A binder for this site on YoeB, a bacterial endoribonuclease, has to satisfy mixed chemistry. Aromatic and aliphatic side chains lie among charged residues and loops with exposed backbone groups, so covering the greasy parts risks taking water from polar groups without giving them a new partner.

Target sequence: MWKIDFSQRVLKDAKKIKSANLDSNLKDLLDILKVNPYQPPYEKLSGNLKKYYSRRINIQHRLVYSIDEENQVIKVVSIWSHINKS

Starting minibinder, 91 residues: MSEREIKIAFGYFIKENLIPAVKEAEGKDLTEEEGDKLSKLPAEVINEFLSKNPVSDDLLEFFVEVVFSMLNDLPDKSADDVFDNLIKELQ

Here is the predicted structure of the unmutated complex.
């Protein structure tokens, strides 16, 4: 089972996006990643950023992470919202 | 270029090529296509900078973390405040 590692920036940002719907979708996604971080659907970032993965949490939010296979750690870099005030 | 100079150049590149597009999209009801395009823009801008300014893997990881953290602060702050914080974080 893979370990999920959150940066301090991500922990701070996560407080801004707490809602019942987002929290449940995020939890479900993290449970999938703990079992198999390569299970689709996901996108790899392109070019120089190809070690990073992006997965949709909901229509507004994406999880950006990298995978450390040697230590079996998933490093979450961002929970990004492109529509924050609607 | 020194690492400090590269970090500052990166900050100005983000100011000119990413922040305006994301700020313009704030508060709009985007189509799914528009949202997908916007979601890919940060990686595209970072890649464009890196094609001209190769950096170590450690500095690349730092740039990625700083940019995506900045994107989460954008809705709460002006473009000028976001840029000021970005430059501070890069140094």

All structures and outcomes here are computed predictions, plausible but not confirmed by measurement. Each mutant carries replacements in the binder and is compared with the current lead, which at first is the starting design.

## Mutant 1: K40R+E65F+V66L

Binder K40 in helix 2 grazes target E43. In helix 3, E65 rests against target V77 and V66 just reaches target R9. This mutant's predicted grip is no tighter or looser than before, so the starting design stays.

R40 forms a salt bridge with target E43, but F65 hardly meets target V77 and L66 has no lasting contact. Gains and losses may cancel.

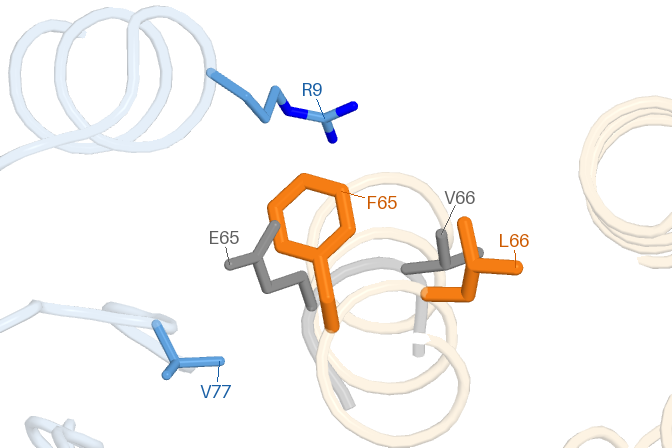
E65F and V66L near target R9 and V77, with old side chains gray, new ones orange and target residues blue. The close-ups each come from a single predicted structure, whose polar contacts are dashed; the text goes by what most predictions agree on, which may be fewer bonds.

## Mutant 2: S39K+N47D+D57E

In helix 2, binder S39 lies against target R62 and W80, hydrogen bonding to the arginine, and N47 hydrogen bonds to target S46 and N48. D57 in helix 3 has no steady partner. In a word, the prediction is better, and all three replacements enter the current lead.

K39 pairs with target E43, although it sits near the like charge of target R62. D47 keeps hydrogen bonds to target N48, and the longer E57 reaches target K51. The new salt bridges may explain the gain, but no single replacement can be credited.

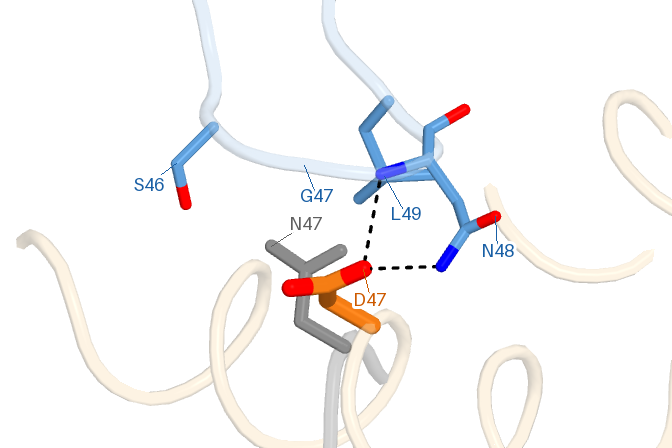
N47D beside target S46, G47, N48 and L49.

## Mutant 3: P42L

Binder P42, within helix 2, sits against target W80. With leucine here, the binder's engagement is expected to be greatly enhanced, and P42L is carried forward.

L42 touches the same tryptophan, while binder D29 gains contacts with target K85 and binder E32 pairs with target R56. Leucine supplies the backbone NH that proline lacks, so it probably steadies the helix while still offering the ring a nonpolar surface.

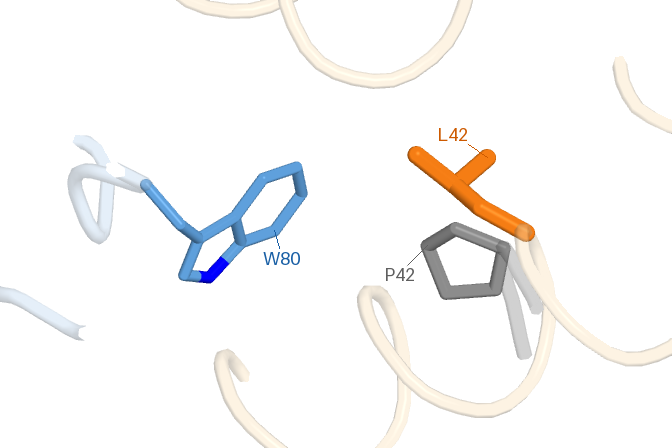
P42L next to target W80.

## Mutant 4: V66E

Binder V66 in helix 3 only brushes target R9. As modelled, the mutant underperforms the current lead and is set aside.

E66 lies along target R9 and forms a salt bridge with it. That looks favorable, so the contacts do not explain the decline. A new charge pair is no guarantee of a net gain.

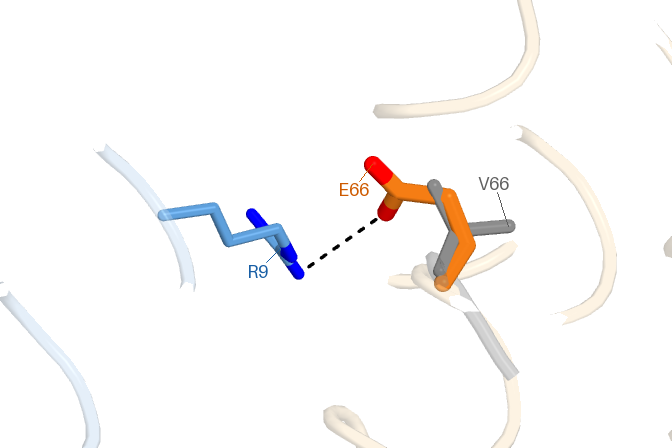
V66E next to target R9.

## Mutant 5: L86F

Binder L86 in helix 4 makes no regular contact with the target. The L86F mutant's computed grip is looser than before, so leucine stays.

F86 has no steady target partner either, yet binder L38 and L42 both lose contact with target W80. The larger ring may disturb the binder's own packing and shift helix 2.

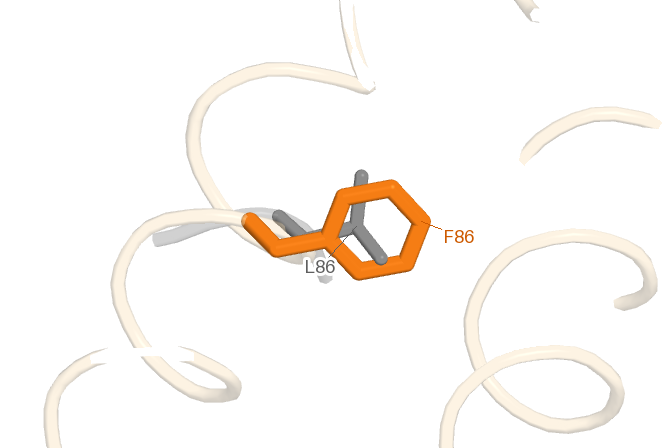
L86F, with no target residue near enough to be drawn.

## Mutant 6: K39L+A43Y+N72L

In helix 2, binder K39 touches target S54, R62 and W80, and A43 meets target L45. N72 in helix 3 hydrogen bonds to target D13 and the backbone of target I79. The one-word forecast is worse, and the current lead stands.

L39 still covers target R62 and W80, and Y43 adds contacts with target L49 and S54. L72 lies against target D13, I17 and S81 without hydrogen bonding. Leaving polar groups unpaired is a plausible cost, though the three effects cannot be separated.

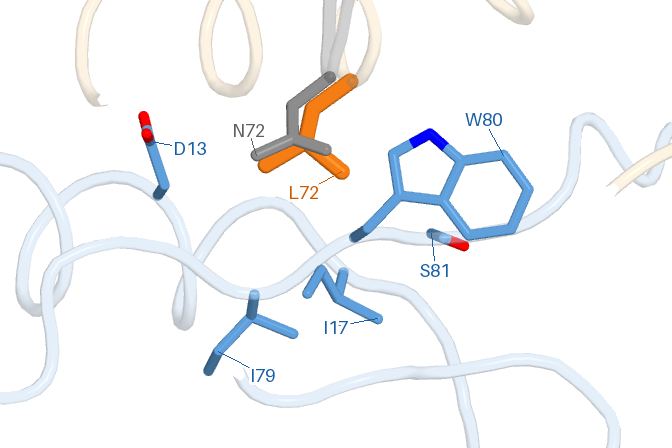
N72L among target D13, I17, I79, W80 and S81.

## Mutant 7: P75A

Binder P75 in helix 3 leans on target I83. If the binder takes on P75A, its modelled engagement is impaired, so proline is retained.

A75 only skims target N84, binder K77 comes near the like charge of target K16, and binder L38 and L42 leave target W80. Proline's rigidity may help set the local geometry here.

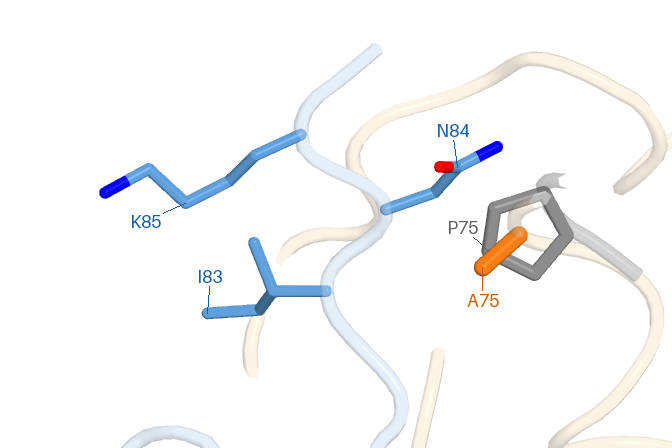
P75A near target I83, N84 and K85.

## Mutant 8: D47N+E57D+P75A

Two reversions accompany P75A. Binder D47 contacts target G47 and N48, E57 pairs with target K51, and P75 touches target I83. The combination is predicted to fall short of the current lead and is not kept.

N47 regains hydrogen bonds to target S46, D57 still pairs with target K51, and the A75 backbone bonds to target N84. Binder L38 and L42 again leave target W80. P75A alone also does worse, so the reversions need not be responsible.

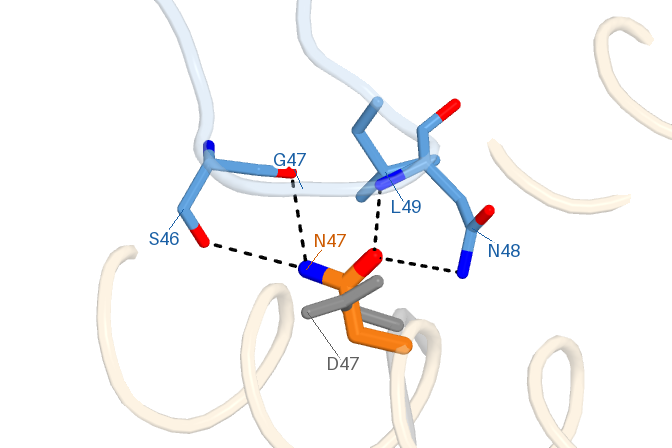
D47N beside target S46, G47, N48 and L49.

## Mutant 9: N72D

Binder N72 hydrogen bonds to target D13 and the backbone of target I79. The N72D mutant's predicted grip is far looser, and the current lead is unchanged.

D72 bonds to the backbone of target S81 but puts a negative charge beside target D13. Aspartate is nearly the same shape as asparagine, so repulsion and the loss of the amide's hydrogen bond donor are the likely causes.

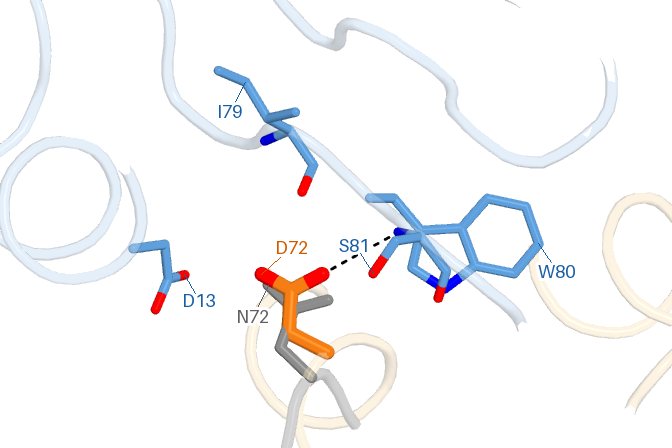
N72D with target D13, I79, W80 and S81.

## Mutant 10: K39S+L50I+V66E

Binder K39 hydrogen bonds to target S54 and lies against target W80 and the positively charged R62. L50 in helix 2 touches target N48, and V66 grazes target R9. Summed up in a word, the computed result is better, and this becomes the current lead.

S39 makes only faint contact with target S54 and W80, I50 stays on target N48, and E66 pairs with target R9. Removing lysine from beside an arginine may help, but that change is not tested separately. V66E is unfavorable alone, so its companions either outweigh it or alter its effect.

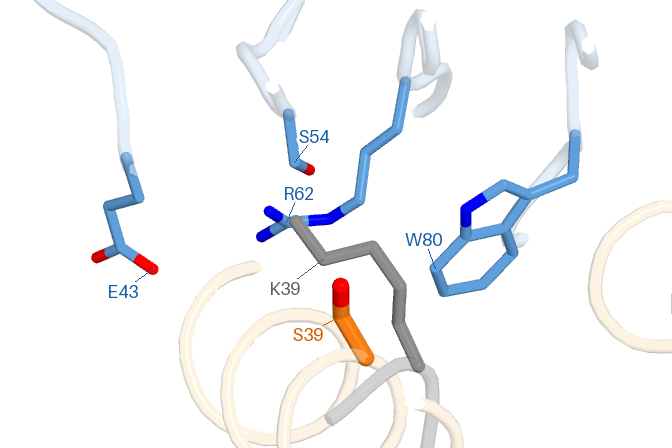
K39S among target E43, S54, R62 and W80.

## Mutant 11: D29F+S69T+N72I

Binder D29, in a loop, hydrogen bonds to the backbone of target N84 and K85. In helix 3, S69 bonds to target R9 and S78, and N72 to target D13, I79 and S81. With these replacements, engagement is expected to be severely impaired, and none is kept.

T69 preserves the bond to target S78, but F29 merely rests on target N84, and I72 on target D13 and K16. Neither nonpolar side chain can hydrogen bond, which probably weakens two polar attachments at once.

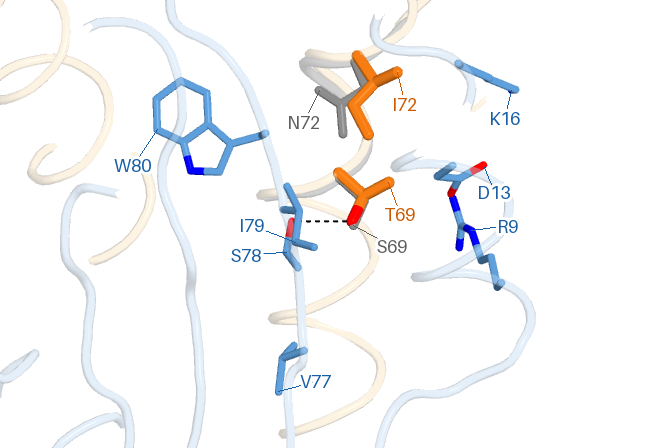
N72I and S69T near target R9, D13, K16, S78 and W80.

## Mutant 12: N72D

This replacement returns in the new current lead, where binder N72 bonds to target D13 and the backbone of target I79 and S81, and touches target W80. In the model it underperforms by a wide margin, so asparagine remains.

D72 again faces the like charge of target D13, now without hydrogen bonds to the target. The same outcome in two backgrounds strengthens the inference that an acid does not suit this spot.

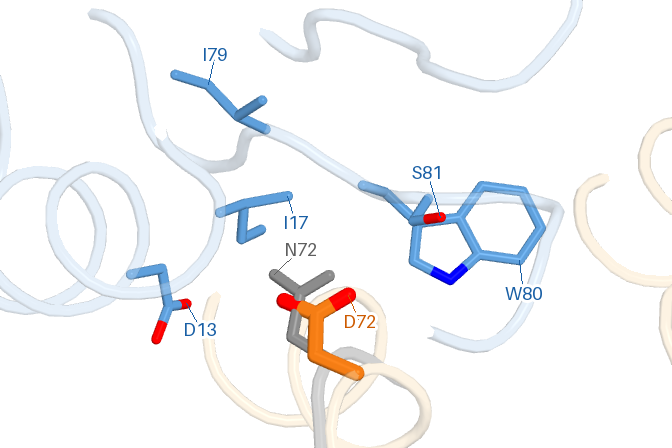
N72D with target D13, I17, I79, W80 and S81.

## Mutant 13: F68N

Binder F68 in helix 3 nestles against target L45, V64 and W80. The mutant's computed hold is much looser than before, and phenylalanine stays.

N68 hydrogen bonds to target S78 and still touches target W80, but no longer reaches the two aliphatic residues. A small polar amide seems a poor substitute for a ring that spans this hydrophobic patch.

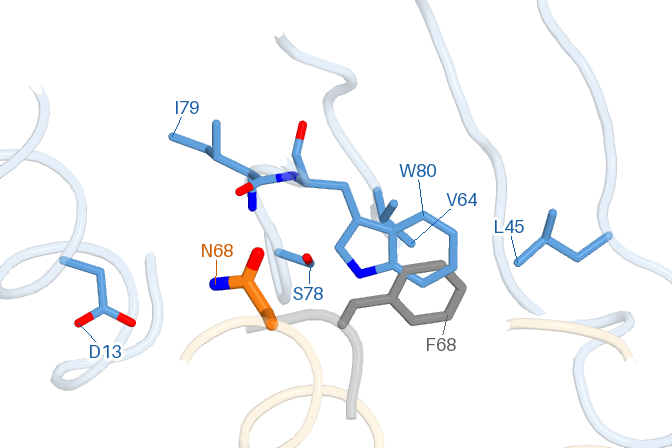
F68N among target L45, V64, S78 and W80.

## Mutant 14: K28D

Binder K28, in the loop before helix 2, bonds through its backbone to target N84. In brief, the prediction is far worse, and the replacement is dropped.

D28 keeps that bond, but binder D29, E32 and E61 lose contacts with target K85, R62 and Y52, respectively. Reversing a charge in an already acidic stretch may reshape the loop, though the local contact offers no explanation.

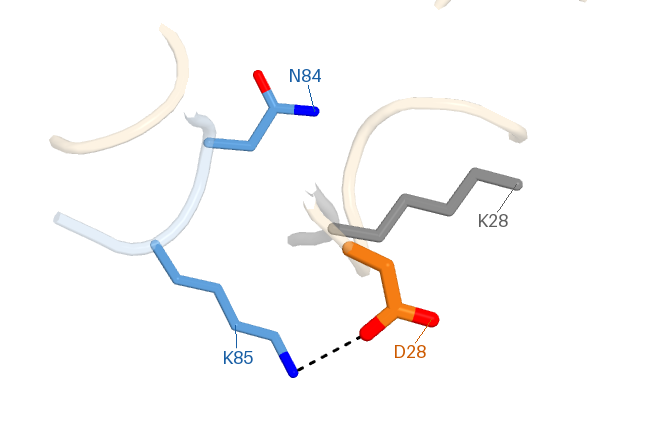
K28D near target N84 and K85.

## Mutant 15: P20S+A43I+D76E

Binder P20 in helix 1 has no steady target partner, A43 touches target L45, and D76 in helix 3 pairs with target K16. If the binder adopts all three, its predicted engagement suffers greatly, so the current lead holds.

S20 remains out of contact, I43 still meets target L45, and E76 loses the salt bridge. That loss, or crowding by the branched isoleucine, could contribute.

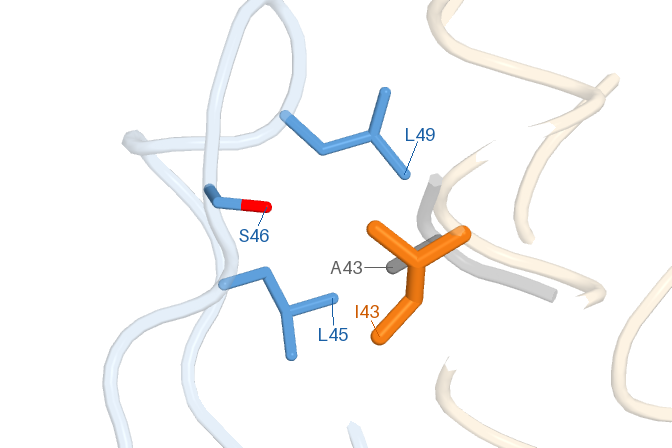
A43I beside target L45, S46 and L49.

## Mutant 16: D47T+I50E+V64N

Binder D47 and I50 both contact target N48, while the binder's V64 in helix 3 sits against target L49 and Y52. The mutant is computed to trail the current lead badly and is discarded.

The model cannot place this binder reliably, so there are no new contacts to read. Making two nonpolar interface residues polar is one possible cause.

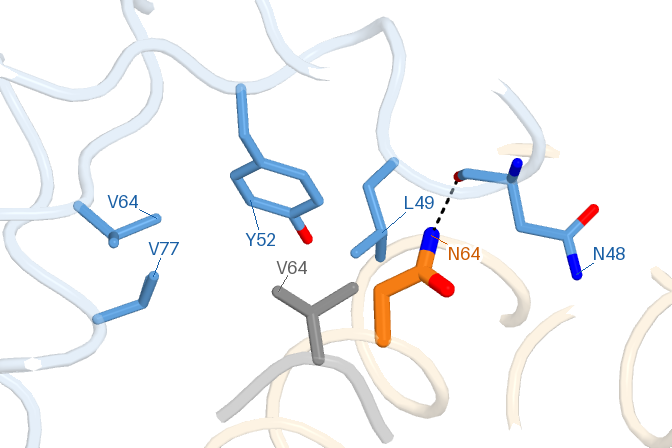
V64N with target N48, L49, Y52, V64 and V77.

## Mutant 17: S39I+D47S+L74Q

Binder S39 skims target S54 and W80, D47 contacts target G47 and N48, and L74 in helix 3 rests on target N84. This mutant's expected grip is far weaker, and it is not carried forward.

I39 lies against target R62 and W80, S47 retains hydrogen bonding to target N48, and Q74 scarcely reaches target N84. Binder E61 also parts from target Y52. Losses on both target loops may outweigh the added packing.

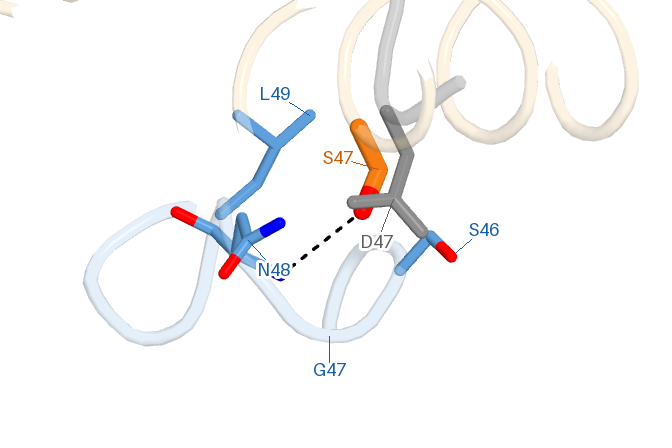
D47S beside target S46, G47, N48 and L49.

## Mutant 18: D29P+D47E+L74F

Binder D29 contacts target I83, N84 and K85, D47 bonds to target N48, and L74 touches target N84. The short verdict from the model is much worse, leaving the current lead in place.

E47 preserves the bonds to target N48, but P29 touches only target I83 and F74 has no lasting contact. A poorer fit to the target's C-terminal tail is a likely reason, with no single replacement isolated.

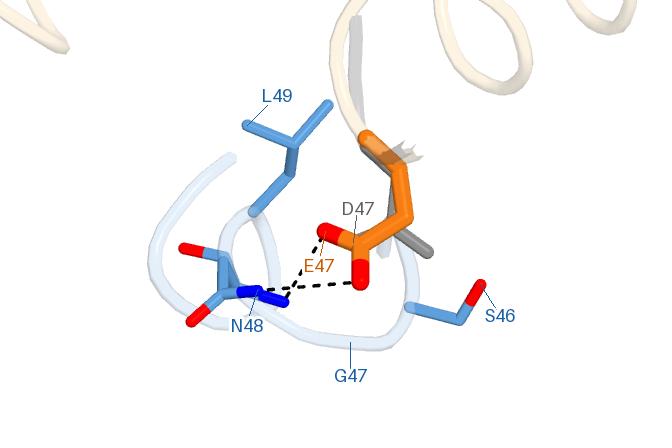
D47E beside target S46, G47, N48 and L49.

## Mutant 19: M70Q

Binder M70 in helix 3 just brushes target R9. With glutamine here, engagement is predicted to be strongly impaired, so methionine stays.

Q70 makes the same marginal contact, which cannot explain the drop. Binder D29 and E32 lose hydrogen bonds farther away, suggesting that methionine may support the binder's fold.

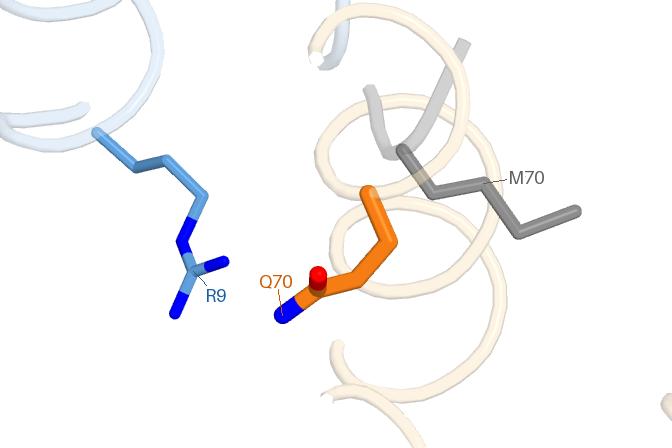
M70Q near target R9.

## What the target wants

The overall best is mutant 10, which differs from the start by P42L+N47D+L50I+D57E+V66E and is predicted to bind far better. Position 39 is back to its original serine.

Final sequence: MSEREIKIAFGYFIKENLIPAVKEAEGKDLTEEEGDKLSKLLAEVIDEFISKNPVSEDLLEFFVEEVFSMLNDLPDKSADDVFDNLIKELQ

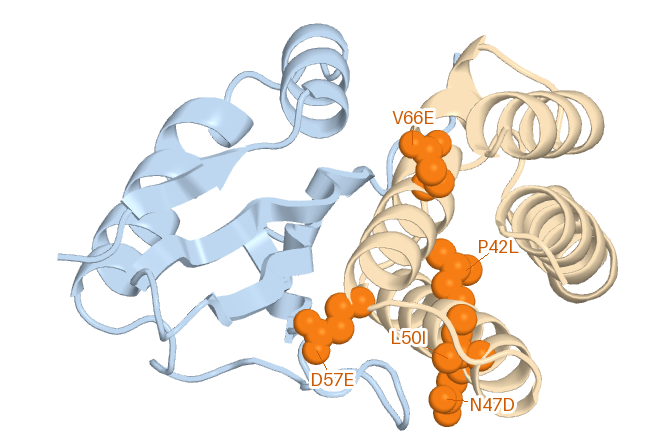
The final complex, with the target pale blue, the binder pale orange and side chains that differ from the start as orange spheres.

The predictions favor a nonpolar center with closely matched polar groups around it. Single replacements give the clearest evidence: an aromatic ring at binder position 68 over target L45, V64 and W80, a neutral amide at 72 beside target D13, and leucine rather than proline at 42. L42 no longer touches target W80 in the final complex, consistent with a role in shaping the helix. Binder A43, I46, L60 and V64 extend the nonpolar surface across target L45, L49 and Y52.

At the edges, the favored design places acids against basic residues: binder E32 and D36 at target R56 and R62, E57 at target K51, E66 and D73 at target R9, and D76 at target K16. Binder D29 and D47 hydrogen bond to target loops. These contacts are not individually shown to help, and E66 alone is unfavorable.

The predictions argue against an acid at binder position 72, a small polar residue at 68 and, less certainly, nonpolar residues at 29 or 72. They also favor keeping binder K28, M70, P75 and L86, whose replacements disturb distant contacts even though these residues touch the target little or not at all.